Student: The target is a MarR family DNA-binding transcriptional regulator from Breznakia: MDVTLIEKCERLSAETNELAFALMRPFYEEYGINYLKLSVLREISKSDSITLNMLANKLSKAAANLSVVITTMEEEGYVKRTRSVNDKRITFIQIDKKGKEISEKSYNYIAEVFDNVLSNGNELDVLVKALEDYRDKLLTAIEK

The starting nanobody is: EVQLVESGGGLVQAGGSLRLSCVASGIKLSRLWSAWYRQPPGNERDWVATIYILNLYYADSVKGRFTVSRDNAKNTLYLQMNSLEPEDTATYYCWDRDKQIWGQGTLVTVSS

Folding the sequences together gives this model.
């Protein structure tokens, strides 16, 4: 195994994340939203049954710190706390009207940015497949 | 064809146990985020348990009685249900977040 390729993968992943953030910075500044808040919206849009603890784990944040962010986002109209129908002690974090609107705008912004730099090909399909395969290998290692 | 199929439901007396299985075909179960839901008769579907990688989450009403687990070699999600109560009577569904698909459900009836 060539461990220099593993190090290169880690370095390239960090660099691509930094570049993706830089591409999104005009969007963050225009709408007054940051990366963490937008990440929350994207995660909770995929399920209506996400608790604070699940979200904190997924986002690698301490639950107490994320709780403050969620409270702020609720005040801003991005999210709402909803109780489980059959277990009122369970509180889910769900997307609210303003959150849906800003999430849609973020996807439109991303599409516009990439329309300018990616060809109409399958460039991302190959990358996505390779990343999915690598993720599965990492999961196998974690499960050991 | 891509589908999730639940099994293991049935009639059981209060205090009893059942083990539900959810087998995926045509897809590989996400090793990331899968869940069990239940729909009591005449009520809305409600969350029961989630497995995210190695982390397990439970609704308070089932915590300590139910255990979710996954067997990746068998492409199967499990729900072990112990100390069953009449309030656990429902159709149980498995769900995979990555594929955004539901199973068709398996009925669990708990008699007093």
């Amino acid at each position: 195994m060539d461990v220099t390729l593993i190090e290169k993968c880690e370095r390239l992943s960090a660099e691509t994340n930094e570049l993706a953030f830089a591409l999104m910075r005009p969007f963050y500044e225009e709408y007054g939203i940051n990366y963490l808040k937008l990440s929350v919206l994207r995660e909770i849009s995929k399920s209506d049954s996400i608790t604070l603890n699940m979200l904190a784990n997924k986002l690698s944040k301490a639950a107490a710190n994320l709780s403050v962010v969620i409270t702020t986002m609720e005040e801003e109209g991005y999210v709402k706390r909803t109780r489980s129908v059959n277990d009122k002690r369970i509180t889910f974090i769900q997307i609210d009207k303003k959150g849906k609107e800003i999430s849609e705008k973020s996807y439109n912004y991303i599409a516009e940015v990439f329309d300018n730099v990616l060809s109409n090909g399958n460039e991302l399909d190959v990358l996505v497949k390779a990343l999915e395969d690598y993720r599965d290998k990492l999961l196998t290692a974690i499960e050991k | 064809e891509v589908q999730l199929v639940e099994s293991g439901g049935g009639l059981v007396q209060a205090g009893g146990s059942l083990r539900l299985s959810c087998v995926a075909s045509g897809i590989k179960l996400s090793r990331l985020w899968s869940a069990w839901y239940r729909q009591p008769p005449g009520n809305e579907r409600d969350w029961v348990a989630t497995i995210y990688i190695l982390n397990l989450y439970y609704a308070d009403s089932v915590k300590g009685r139910f255990t979710v687990s996954r067997d990746n070699a068998k492409n199967t999600l499990y729900l072990q249900m112990n100390s069953l109560e009449p309030e656990d009577t429902a159709t149980y569904y498995c769900w995979d977040r990555d594929k955004q698909i539901w199973g068709q459900g398996t009925l669990v009836t708990v008699s007093s």

How does it sit?

Tutor: Its CDR1 meets the target helix spanning R135 to E143, CDR2 lies against target M54, N57 and K58, and CDR3 reaches target E43 and K46. Framework residues meet the target loop around N86. All structures and effects of sequence changes here are computed, not measured.

Student: Binder L54 grazes target I142 and E143, and binder N55 hydrogen-bonds to target N57. What is the predicted verdict on L54K+N55S: tighter, looser or the same?

Tutor: Tighter, making this the current lead. K54 hydrogen-bonds to the backbone of target I142 and rests against E143, while the serine keeps the bond to N57. Lysine plausibly suits that acidic neighbourhood.

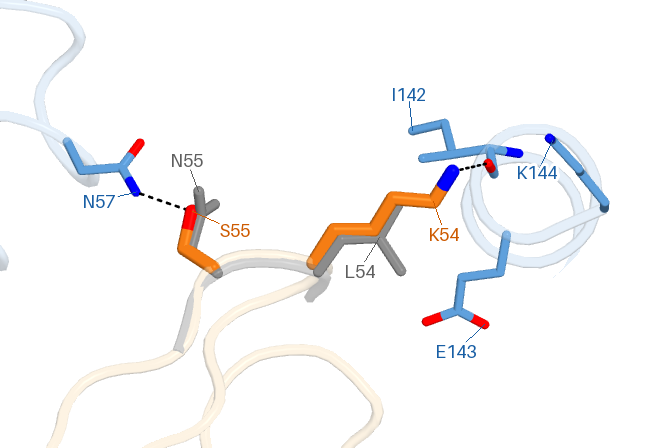
L54K+N55S near target N57, I142, E143 and K144, with old side chains gray, new ones orange and target residues blue. Here and below, any dashes link polar atoms that lie close in one sampled model; the description keeps to bonds found in a majority of the models.

Student: Binder K28 forms a salt bridge with target D136, and binder L32 touches target R135 and L139. Would K28R+L32F be expected to mature affinity?

Tutor: No, predicted affinity erodes, so the lead stands. Phenylalanine keeps both contacts, but arginine only brushes D136. The lost salt bridge may contribute.

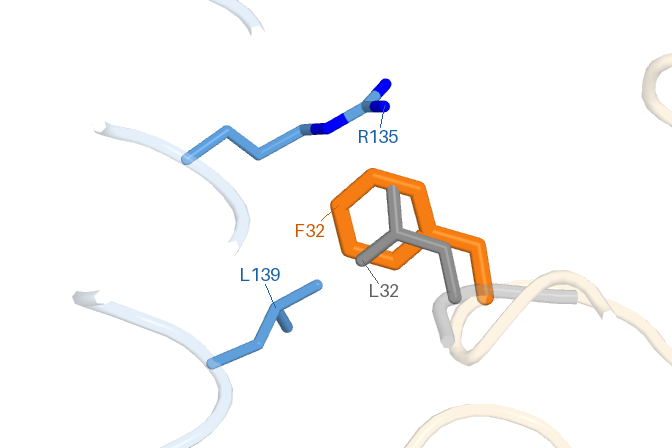
L32F beside target R135 and L139.

Student: Binder K28 still pairs with target D136, while binder A59 skims target D87 and I90. Is K28N+A59G predicted to bind more strongly?

Tutor: Yes, and both changes carry forward. N28 has no stable contact and G59 just reaches I90, but binder D60 now settles against I90. Glycine's flexibility may allow that, offsetting the missing bridge.

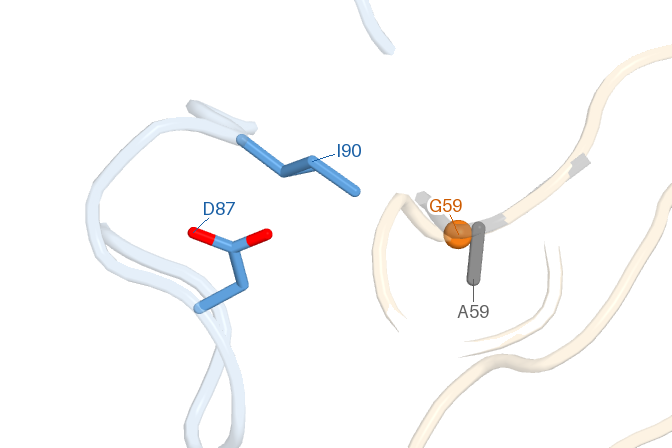
A59G beside target D87 and I90.

Student: Binder S30 grazes target D136 and L139, and binder S55 hydrogen-bonds to target N57. Does S30G+S55R improve modelled binding?

Tutor: No, it worsens it. G30 makes no lasting contact, and R55 touches N57 without the hydrogen bond. Binder L32, Y52 and Y57 each lose some packing, so arginine may fit poorly here.

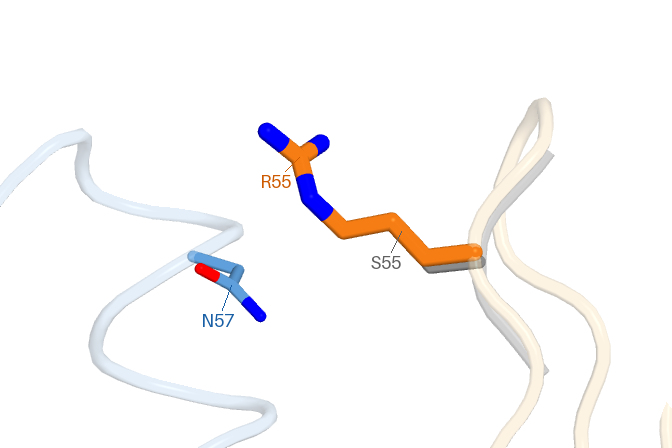
S55R beside target N57.

Student: Binder Y57 lies against target N53 and M54 and hydrogen-bonds to target N57. In CDR3, D98 pairs with target R135. Does Y57F+D98T gain or lose predicted affinity?

Tutor: It loses heavily, and the binder cannot be placed reliably. Removing the tyrosine hydroxyl and the aspartate charge probably costs both polar links.

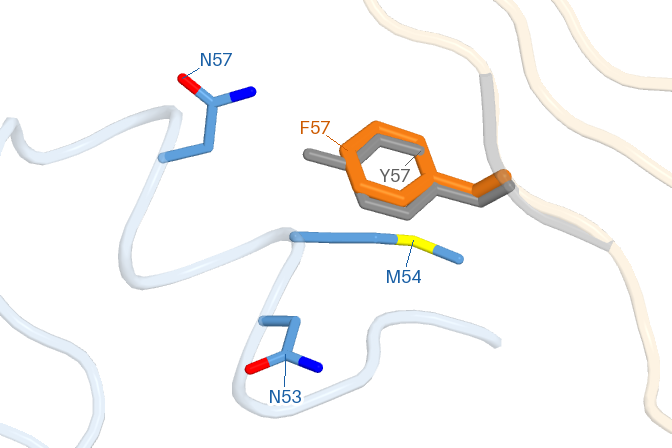
Y57F laid onto the earlier design's pose, near target N53, M54 and N57.

Student: Binder N28 has no stable partner, and S30 only brushes target D136 and L139. Is weaker binding predicted for N28K+S30M?

Tutor: No, better binding is predicted, and this becomes the current lead. Yet K28 scarcely reaches D136, M30 has no steady contact, and binder L32 leaves target R135. The contacts don't explain the gain.

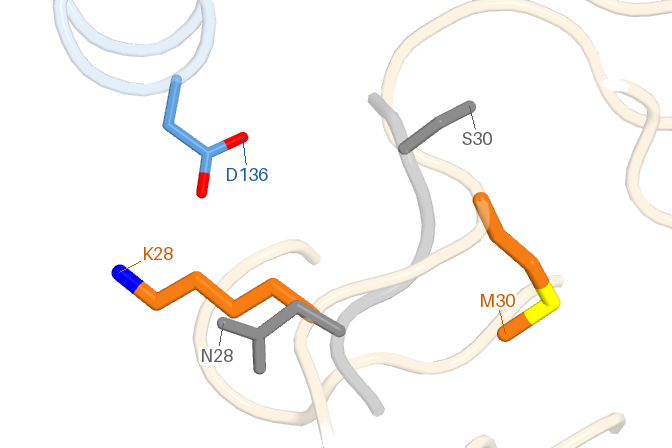
N28K+S30M near target D136, with the old binder laid onto the new pose.

Student: In CDR2, T50 touches target M54, and in CDR3, Q100 hydrogen-bonds to the backbone of target K46. What is the call on T50L+Q100W?

Tutor: Far looser, by prediction, with no dependable placement. Both replacements are bulkier and more hydrophobic, so crowding or a lost hydrogen bond could be responsible.

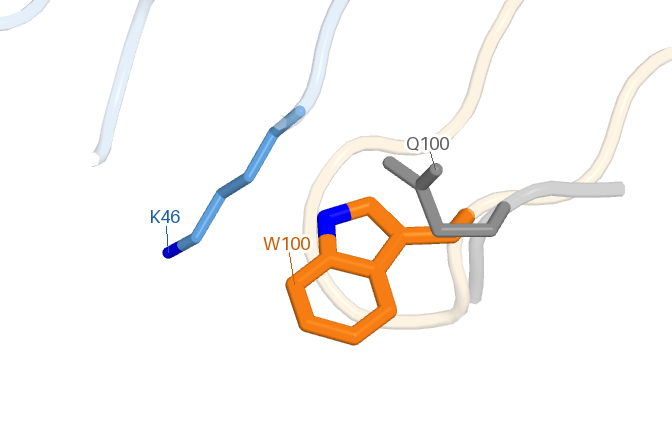
Q100W beside target K46.

Student: Binder Y52 rests on target N57 and K58. Binder R97 makes a salt bridge and backbone hydrogen bond with target E43, touches K46 and sits near positive K58. Would Y52M+R97S be expected to mature affinity?

Tutor: No, computed affinity falls sharply, leaving the pose uncertain. Serine lacks arginine's reach and charge, and methionine lacks tyrosine's flat ring. Either loss could matter.

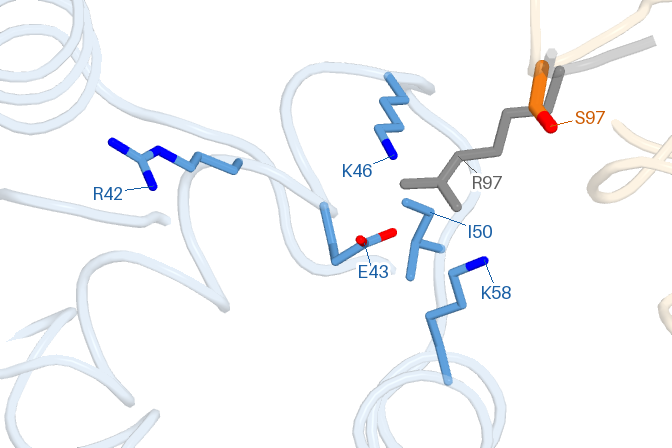
R97S among target R42, E43, K46, I50 and K58.

Student: Binder M30 has no steady partner, while R31 bridges to target D136 and E143 and hydrogen-bonds to T140. Is M30S+R31F predicted to bind more strongly?

Tutor: No, it appears comparable, and the lead stays. F31 has no stable contact, but S30 hydrogen-bonds to D136. Binder L32, I53 and R70 gain packing on the same helix, perhaps compensating.

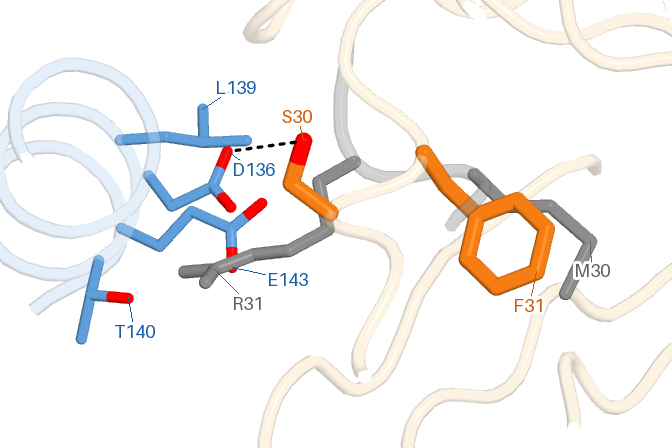
M30S+R31F near target D136, L139, T140 and E143.

Student: With binder M30 still free and L32 against target L139, does M30S+L32V improve predicted binding?

Tutor: No, it makes it much worse. S30 finds no partner this time, V32 touches target R135 instead, and binder T50 leaves target M54. Valine may be too short to reach L139.

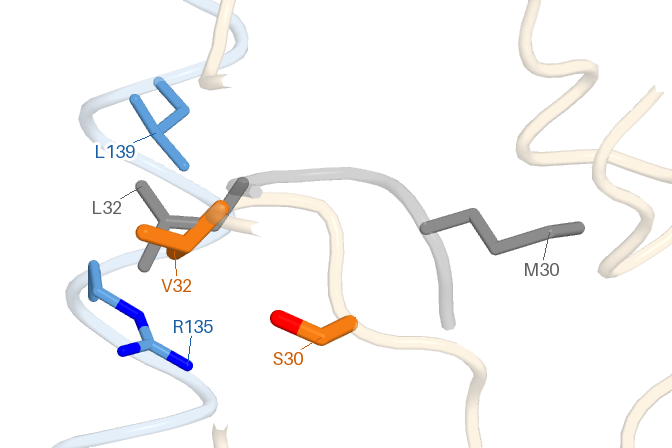
M30S+L32V near target R135 and L139.

Student: Binder R31 holds target D136, T140 and E143, beside binder L32 on target L139. Does R31F+L32V lose or gain modelled affinity?

Tutor: A large loss is predicted. F31 lies against D136 and L139, but V32 disengages, and binder T50, Y52 and N72 lose contacts. Since M30S+R31F is neutral, L32V is the likeliest cause in both valine rounds.

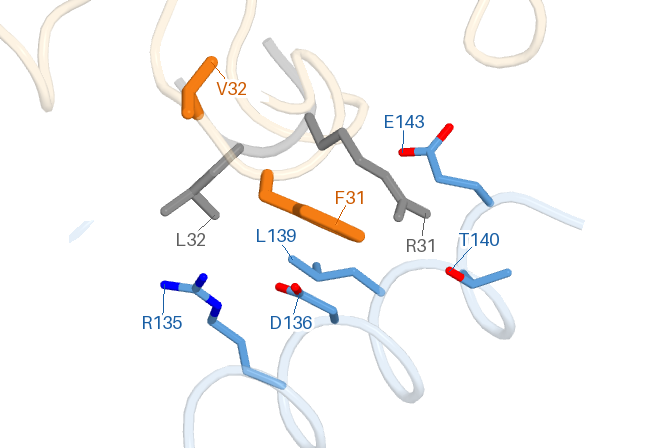
R31F+L32V near target R135, D136, L139, T140 and E143.

Student: Binder W33 nestles against target I50, M54 and K58, and binder S55 bonds to target N57. Is weaker binding predicted for W33F+S55N?

Tutor: Yes, far weaker binding is expected, with no trustworthy pose. Asparagine makes that same bond in the starting design, so suspicion falls on the smaller ring covering less of this largely nonpolar patch.

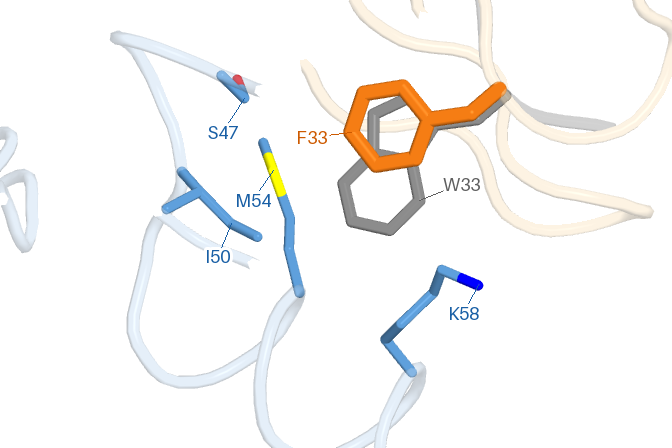
W33F among target S47, I50, M54 and K58.

Student: Binder W33 covers that patch, and binder T50 also touches target M54. Is W33P+T50I predicted to be tighter, looser or the same?

Tutor: Much looser in the prediction, and no clear placement emerges. Proline removes the aromatic surface and constrains the backbone, while isoleucine may crowd M54.

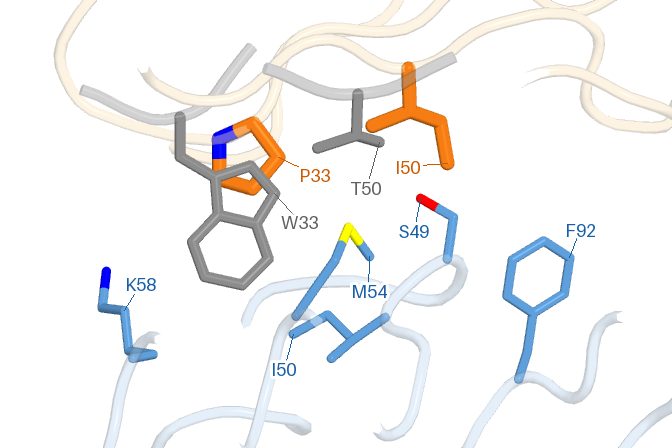
W33P+T50I among target S49, I50, M54, K58 and F92.

Student: Binder L32 contacts target L139, and binder G59 skims target D87 and I90. Would the predictions count L32I+G59R as affinity-maturing?

Tutor: No, modelled affinity drops. I32 touches target R135 and L139, and R59 leans on I90. However, binder D60 loses I90 and binder S61 loses its backbone bond to D87, suggesting that arginine displaces its neighbours.

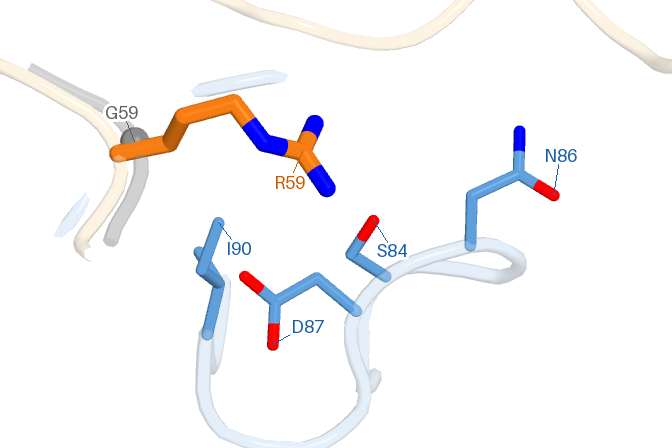
G59R near target S84, N86, D87 and I90.

Student: Binder R31 links to target D136, T140 and E143, and binder I53 presses on target L139. Is R31Y+I53L predicted to bind more strongly?

Tutor: No, more weakly. Y31 trades those polar links for packing against L139, which L53 hardly reaches, and binder K54 loses its bond to target I142. Both loops seem to fit this helix less well.

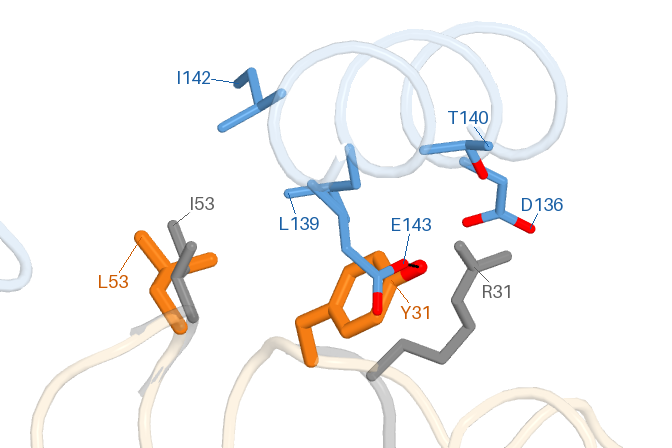
R31Y+I53L near target D136, L139, T140, I142 and E143.

Student: Binder S55 and Y57 both hydrogen-bond to target N57, and the tyrosine touches target N53 and M54. Does S55Y+Y57F improve modelled binding?

Tutor: No, predicted binding is far worse. F57 touches all three, but Y55 finds no partner, and binder R31, T50 and Y52 lose contacts. Losing both hydrogen bonds is a plausible cause.

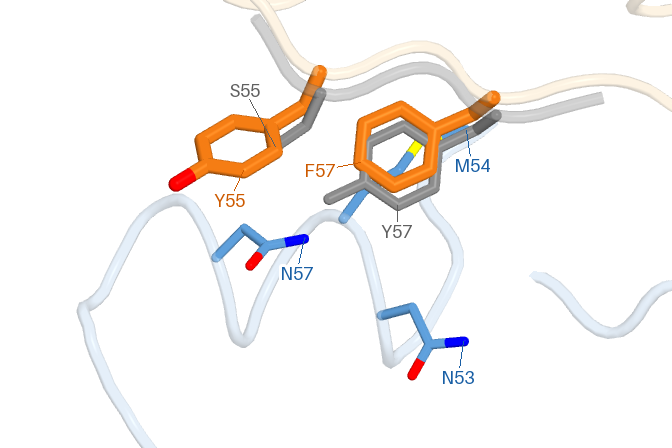
S55Y+Y57F near target N53, M54 and N57.

Student: Which design is best overall?

Tutor: The lead from round six, carrying S30M+L54K+N55S+A59G with K28 restored, is predicted to bind far better than the start: EVQLVESGGGLVQAGGSLRLSCVASGIKLMRLWSAWYRQPPGNERDWVATIYIKSLYYGDSVKGRFTVSRDNAKNTLYLQMNSLEPEDTATYYCWDRDKQIWGQGTLVTVSS

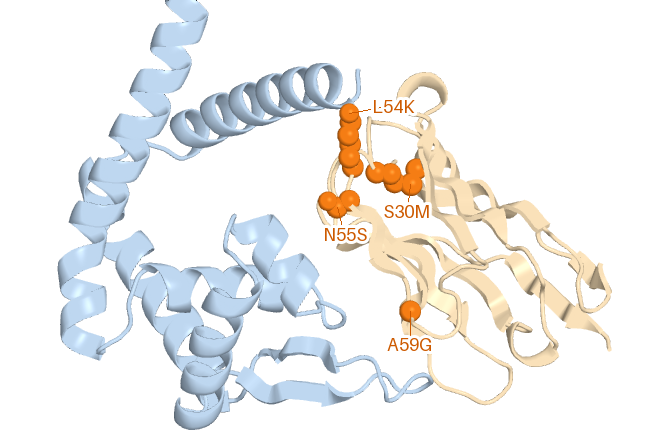
The final complex, with the target pale blue, the binder pale orange and side chains differing from the start as orange spheres.

Student: What does this target want from a binder?

Tutor: The predictions favor binder aromatics W33, Y52 and Y57 around target M54 and K58, with hydrogen bonds from binder S55 and Y57 to target N57. They favor leucine at binder 32 against target L139, and a small residue at binder 59.

Complementary charges surround these contacts: binder K54 near target E143, binder R97 with target E43, and binder D98 with target R135. Binder R31 also forms salt bridges, though its loss can apparently be offset. Framework Y37, D46 and W47 contact the target but remain untested.

Because changes come in pairs, individual preferences are inferences. Still, the predictions argue against shrinking binder W33, putting valine at 32, adding bulk at 50, 55 or 59, or stripping polar groups from Y57 and CDR3.